Interviewer: The target is ubiquinol-cytochrome c chaperone: MIFGLFRRRDPNADMVDRLYAAVAGHSREPAFYHEGRAPDTVEGRFDLLVIHAFLTLRRLKALPAPGPDLAQDLVDAIFKHLDHALRELGVGDVVVPKRMKTMASAFFGRAKAYEDALNGAEPLEDAILRNVYAGAADLQSEAAQMARYVRDSADAFDRVGFDDIAAARLPFPAPDPYFGGRP

The starting design is a 90-residue minibinder: MESSYSEEQQEAFREHARKKLKELKEDLEEAKKNGELTEDVLLFGIFRMQFQAIFLNSEDAEKFLQKAYNLLSKYFPDRKEEIKEMLGIN

Predicted complex (target, then binder):
């Protein structure tokens, strides 16, 4: 049971829930799954959530206080909502912790890969091809298009501050122009 | 892994990680006092520490995760191997 854990004097619960909803909403834009060819499955939607959450969290961690504190609150909210989603799918209470461990391993492993890629450890499109597109060689163009979207999003986040993010005004560009039949 | 962050930014990440470790310790003491050292308390404690490690350089992350392991293992002594595995400590 995840709900209520360490929750004490949290006047910002509505703000964090609205921020989560905005992150999740951006991750579900149809273009990612249509022209972007991300799998429109529970797994593919999770992979897009990880990307959008990572970009938001990365900016918050780089901001002065209280940005890093909001980042931690957002992480807590993400896993609270993932737990709730598992239970809505009918996953039994005894099984939920095991599933949450697996999801956390995937979430943080992917986020670390994207952070390392943005710091130059590998081309970002390679991390995306691996994590979103299962390494499928015929999806290399889509991974490169997604990488451009991610990098432009990171650049856009450099121009927003705490007040914007706390108000759920996230600077993600419209994804449609990044995807399409053009190589 | 080399960081593109300045030394000032890296120190800020270390300071925030230390703050969150202190908060975790306080939360664990409260949960113990209330008889609520549950699976969820363990998992969220781990998730919070995994999050902090993403933005630390390799040396800082290793030191931080060892401290997190020692703290969580104190409150969950029967779960040491699981905590070690989830935090990625060798």
């Amino acid at each position: 049971m995840i709900f209520g854990l360490f929750r004490r004097r949290d006047p910002n619960a509505d703000m964090v829930d609205r921020l989560y909803a905005a992150v999740a909403g951006h991750s579900r834009e149809p273009a990612f799954y249509h022209e972007g060819r991300a799998p429109d499955t529970v797994e593919g939607r999770f992979d897009l959530l990880v990307i959008h959450a990572f970009l938001t969290l990365r900016r918050l961690k780089a901001l002065p206080a209280p940005g890093p504190d909001l980042a931690q609150d957002l992480v807590d909210a993400i896993f609270k909502h993932l737990d709730h989603a598992l239970r809505e799918l009918g996953v039994g209470d005894v099984v939920v912790p095991k599933r949450m461990k697996t999801m956390a391993s995937a979430f943080f492993g992917r986020a670390k890969a994207y952070e390392d890629a943005l710091n130059g450890a590998e081309p970002l499109e390679d991390a995306i091809l691996r994590n979103v597109y299962a390494g499928a060689a015929d999806l290399q163009s889509e991974a490169a298009q997604m990488a451009r979207y991610v990098r432009d999003s990171a650049d856009a986040f450099d121009r927003v501050g705490f007040d914007d993010i706390a108000a759920a005004r996230l600077p993600f560009p419209a994804p449609d122009p990044y995807f399409g039949g053009r190589p | 892994m080399e960081s593109s962050y300045s030394e000032e930014q890296q120190e800020a990440f270390r300071e925030h990680a230390r703050k969150k470790l202190k908060e975790l310790k306080e939360d664990l003491e409260e949960a113990k006092k209330n008889g609520e050292l549950t699976e969820d308390v363990l998992l969220f404690g781990i998730f919070r520490m995994q999050f902090q490690a993403i933005f630390l350089n390799s040396e800082d992350a290793e030191k931080f995760l060892q401290k997190a392991y020692n703290l969580l293992s104190k409150y969950f002594p029967d779960r040491k191997e699981e905590i070690k595995e989830m935090l990625g400590i060798n």

Where do they meet?

Designer: The binder's second helix lies across a mostly helical site. The target offers a hydrophobic patch, including Leu57, Val75, Phe79, Met100 and Phe108, bordered by charged residues such as Lys61, Asp69, Asp76, Lys101 and Glu115. All structures and shifts in binding here are computed, not measured.

Interviewer: What does the binder mutation Glu2→Ala do?

Designer: The variant ranks about level with the start, which remains the parent sequence. Either side chain at this loop position only grazes target Asn119, so there seems little to gain or lose.

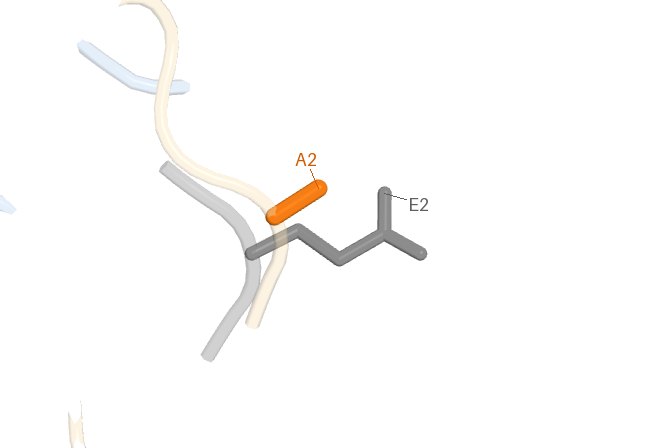
Glu2→Ala, with the old side chain gray and the new one orange; target residues, blue in close-ups, are too distant to appear. Here and below, any dashes link polar atoms that lie close in one sampled model; a bond that most other predictions lack is treated as absent in the text.

Interviewer: And Phe47→Leu with Arg48→Lys?

Designer: That ranks far lower. In the parent's second helix, Phe47 rests against target Phe79, Met100, Ala104 and Phe108, while Arg48 lies along target Gln72 and forms a salt bridge with Asp76. The variant cannot be placed reliably. Leucine offers less surface and lysine fewer hydrogen bonds, so either could be responsible.

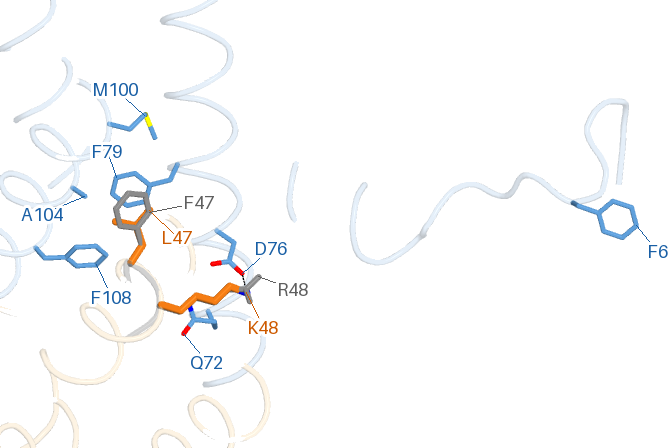
Phe47→Leu and Arg48→Lys, with target Gln72, Asp76, Phe79 and Phe108.

Interviewer: What about Phe47→Leu with Arg48→Tyr?

Designer: Again the ranking is far lower, and the placement is uncertain. Tyrosine has no positive charge for target Asp76, but since both variants carry Leu47, I can't separate the two positions.

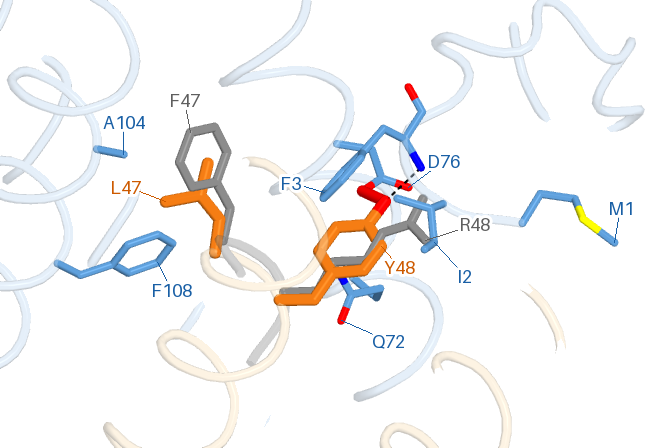
Phe47→Leu and Arg48→Tyr, with target Gln72, Asp76, Ala104 and Phe108.

Interviewer: How does Phe44→Gln fare?

Designer: It ranks higher and becomes the parent sequence. On the second helix, Phe44 leans on target Leu5 and Phe79, whereas glutamine only brushes Ile2, Phe3 and Asp76. Elsewhere, binder Glu39 gains a salt bridge to target Lys101, but that also appears with Ala2, to no benefit. The contacts don't readily explain this gain.

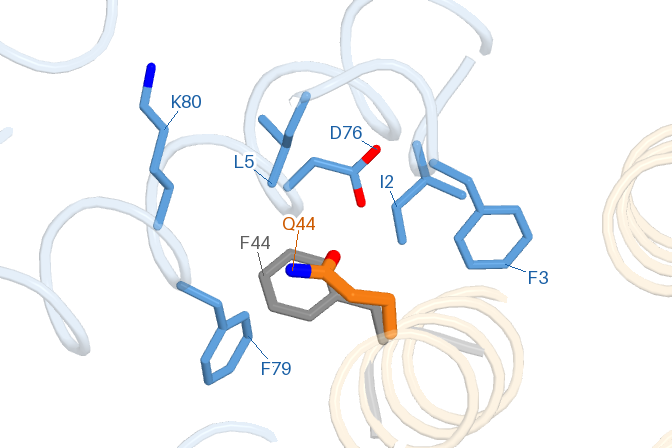
Phe44→Gln, with target Ile2, Phe3, Leu5, Asp76 and Phe79.

Interviewer: What happens with Glu39→Trp?

Designer: The variant falls far lower. Glu39, on the second helix, touches target Pro97 and pairs with Lys101, while tryptophan finds no lasting partner. The binder shifts, and its Arg48 loses the bridge to target Asp76. The bulky ring may disturb how the helix sits.

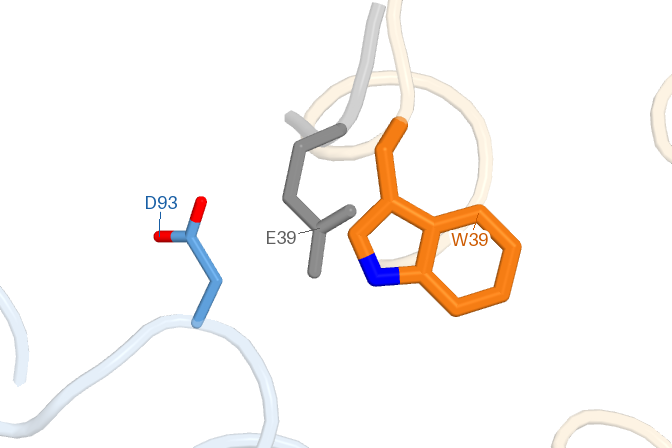
Glu39→Trp, with the old binder overlaid on the new pose and target Asp93 drawn.

Interviewer: And Arg48→Val with Glu82→Asp?

Designer: This pair ranks far lower, with no dependable model of the complex. Valine cannot keep the salt bridge to target Asp76, and a shorter acid on the binder's fourth helix might not reach target Lys101 as Glu82 does. Either could matter.

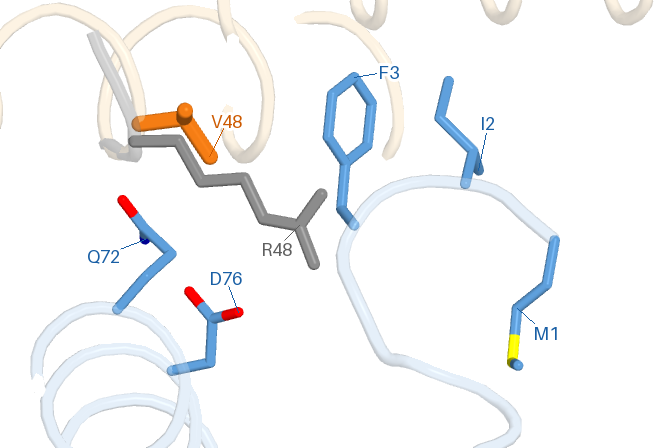
Arg48→Val, with target Phe3, Gln72 and Asp76.

Interviewer: What comes of Glu30→Ile with Gln44→His?

Designer: The rank hardly moves, so the parent sequence stays. Position 30, on the first helix, has no stable contact either way, and His44 merely skims target Asp76, much as glutamine does.

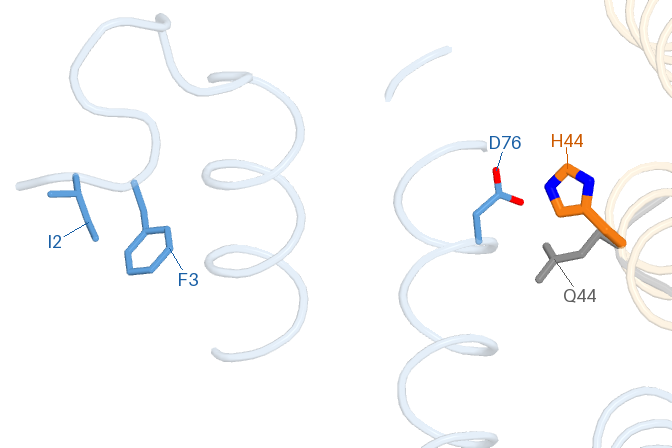
Gln44→His, with target Ile2, Phe3 and Asp76.

Interviewer: How about Gln44→Lys with Phe51→Tyr?

Designer: It roughly ties with the parent and isn't kept. Lys44 meets target Phe6 and forms a salt bridge with Asp76. On the same helix, Phe51 nestles among target Leu57, Lys61, Ala71, Gln72, Val75 and Phe108. Tyrosine adds a hydrogen bond to the Leu57 backbone but gives up Lys61 and Gln72, so gains and losses may cancel.

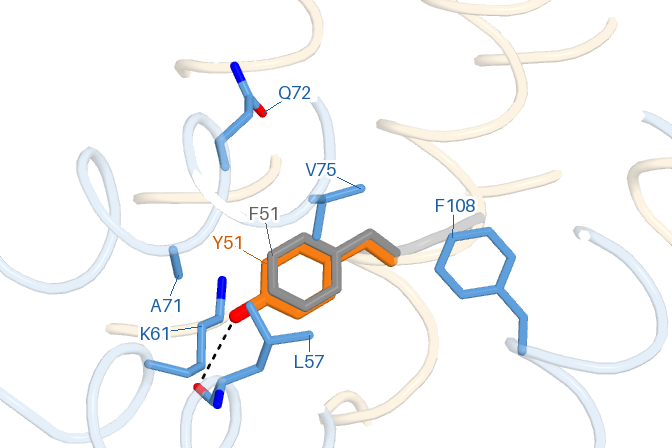
Phe51→Tyr, with target Leu57, Lys61, Val75 and Phe108.

Interviewer: And Gln44→Trp with Arg48→Thr?

Designer: That lands far lower. Trp44 settles against target Phe3 and Leu5, but Thr48 scarcely reaches Gln72 and has no bridge to Asp76. Binder Lys20 also loses its bridge to target Asp69. Every variant replacing Arg48 drops sharply, which suggests it matters, though it never changes alone.

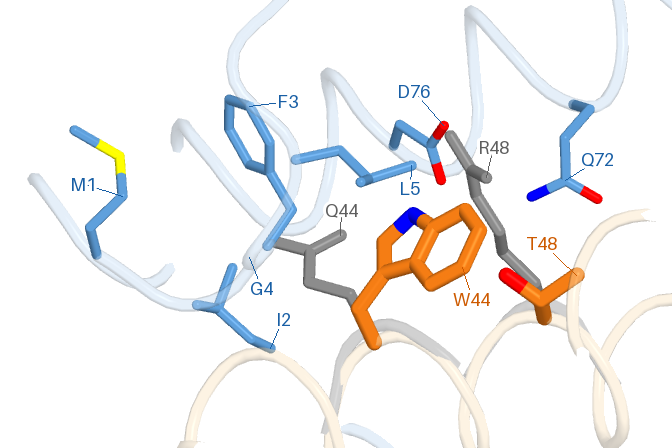
Gln44→Trp and Arg48→Thr, with target Phe3, Leu5, Gln72 and Asp76.

Interviewer: What do Tyr5→Lys and Met86→Gln do?

Designer: Together they rank higher, and both join the parent sequence. In the binder's opening loop, Lys5 makes a salt bridge with target Glu115, replacing tyrosine's hydrogen bond and packing. On the fourth helix, Gln86 keeps methionine's contact with target Lys101 and adds hydrogen bonds to that residue's backbone and to Ser105. Both plausibly suit the polar rim, though their shares are unknown. The gain comes despite binder Glu39 losing its bridge to target Lys101.

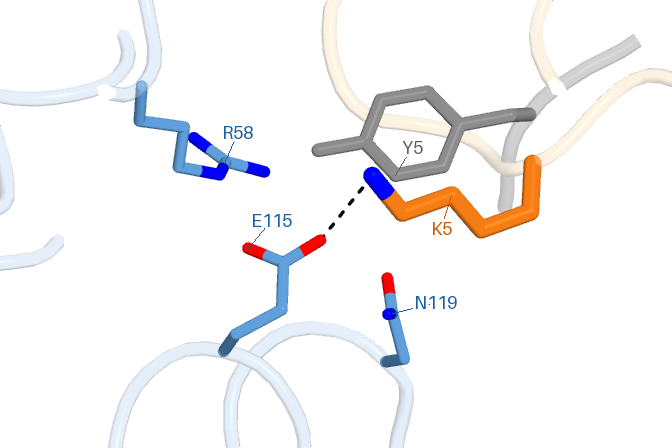
Tyr5→Lys, with target Arg58, Glu115 and Asn119.

Interviewer: And Lys20→Met with Phe55→Tyr?

Designer: This variant ranks higher and is the new parent sequence. On the first helix, Met20 trades a salt bridge with target Asp69 for packing against Gln72. On the second, Tyr55 touches target Arg58, Lys61 and Glu115, just as phenylalanine does. A hydroxyl may suit those charged surroundings, but neither mutation can be credited alone.

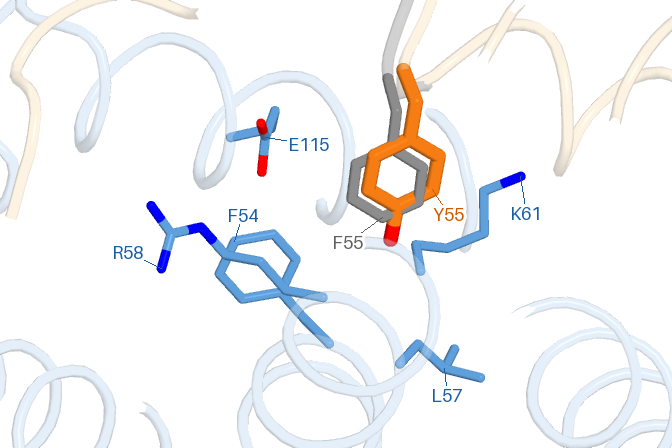
Phe55→Tyr, with target Arg58, Lys61 and Glu115.

Interviewer: Where does Glu23→Val with Leu24→Arg rank?

Designer: Lower than the parent. Neither new residue on the first helix holds a target contact, and Leu24's faint touch on target Phe3 disappears. The binder moves, and its Lys5 loses the bridge to target Glu115. The effect may be indirect, through the binder's own packing.

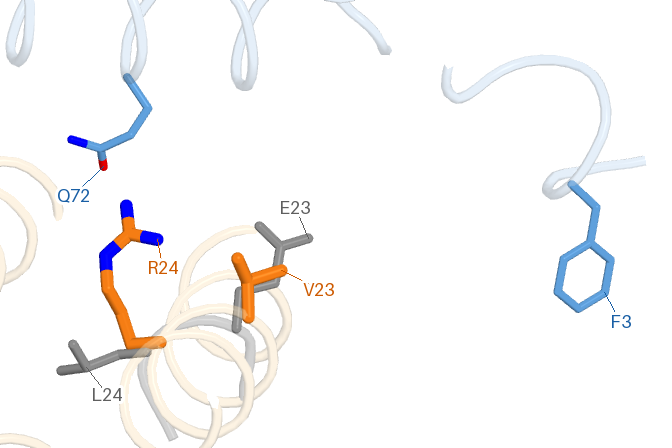
Glu23→Val and Leu24→Arg, with target Phe3 and Gln72.

Interviewer: What about Asp40→Asn?

Designer: The ranking is essentially unchanged, and the parent keeps aspartate. Neither side chain at this second-helix position engages the target consistently, so its charge seems unimportant.

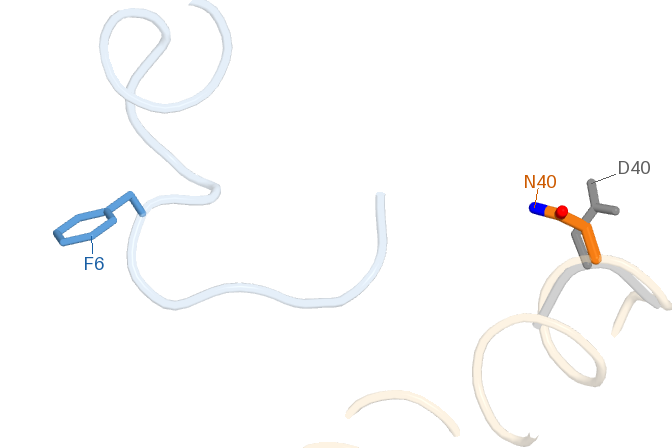
Asp40→Asn, with target Phe6.

Interviewer: How do Phe47→Val and Phe51→Tyr fare?

Designer: They rank lower. Val47 still reaches target Phe79 and Phe108 but loses Met100, Lys101 and Ala104, while Tyr51 loses target Lys61 and Gln72. Binder Gln86 also drops its hydrogen bonds. Since Tyr51 appears in an earlier tie, the small valine is the likelier cause, although the backgrounds differ.

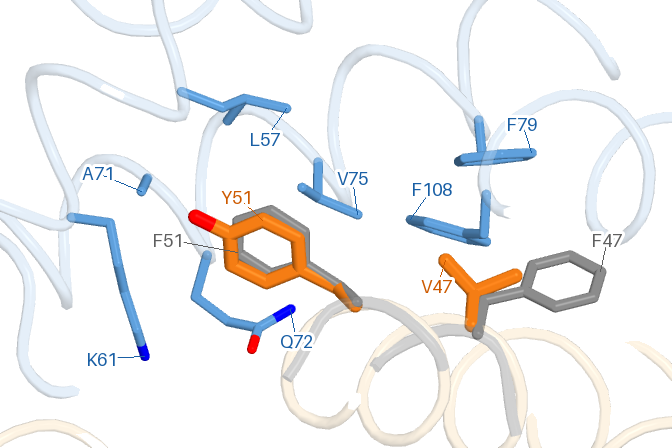
Phe47→Val and Phe51→Tyr, with target Leu57, Val75, Phe79 and Phe108.

Interviewer: And Leu24→Val with Asp40→Phe?

Designer: That variant comes out lower. Phe40 gains contact with target Phe3, which Val24 no longer reaches. Binder Lys5 picks up target Asn119, but target Asp69 loses its hydrogen bond from binder His16 and now has binder Glu23 nearby. That meeting of like charges may help outweigh the added packing.

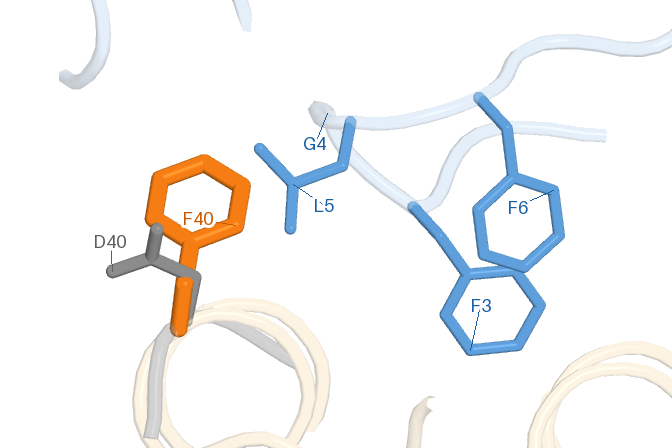
Asp40→Phe, with target Phe3, Gly4, Leu5 and Phe6.

Interviewer: What of Glu23→Met with Gln50→Ile?

Designer: It ranks far lower. Position 23 still has no stable contact, and position 50, on the second helix, touches target Phe108 either way. Farther off, binder Glu82 loses its packing against target Lys101, and binder Gln86 its hydrogen bonds. The fourth helix may be unsettled, but the local contacts don't explain so large a drop.

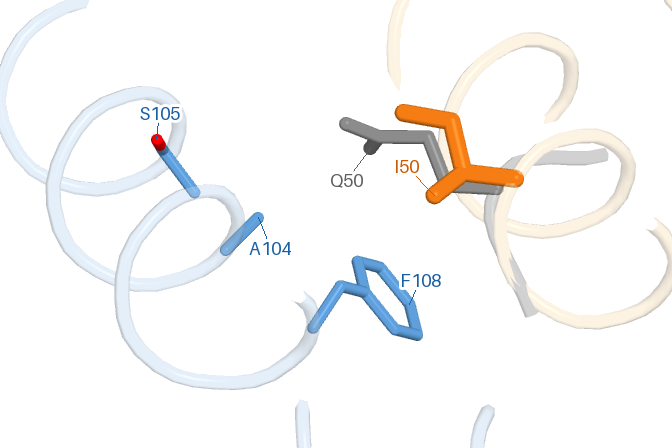
Gln50→Ile, with target Ala104, Ser105 and Phe108.

Interviewer: Which design is best overall?

Designer: The one carrying Tyr5→Lys, Lys20→Met, Phe44→Gln, Phe55→Tyr and Met86→Gln. It ranks far higher than the start, and its interface is predicted with confidence: MESSKSEEQQEAFREHARKMLKELKEDLEEAKKNGELTEDVLLQGIFRMQFQAIYLNSEDAEKFLQKAYNLLSKYFPDRKEEIKEQLGIN

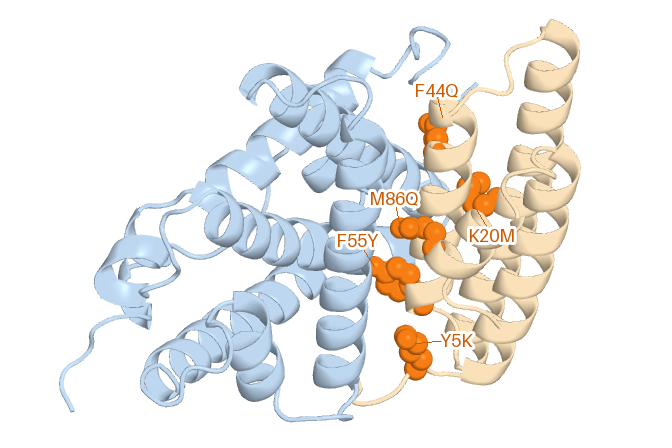
The final complex, with the target pale blue, the binder pale orange and side chains that differ from the start as orange spheres.

Interviewer: So what does this target want from a binder?

Designer: The predictions favor a helix that sets aromatic rings at 47 and 51 into the hydrophobic patch, with arginine at 48 facing target Asp76. Around that core, they favor Lys5 near target Glu115 together with Gln86 by target Lys101 and Ser105, and Met20 against target Gln72 together with Tyr55 on the charged rim. At 44, glutamine does better than phenylalanine, and histidine or lysine appears tolerated.

They argue against tryptophan at 39 and, on the evidence of paired mutations, against shrinking Phe47 or replacing Arg48. Changes at binder positions 23, 24 and 50 also call for caution. Extra aromatic contact with the target's N-terminal loop shows no predicted benefit in these variants.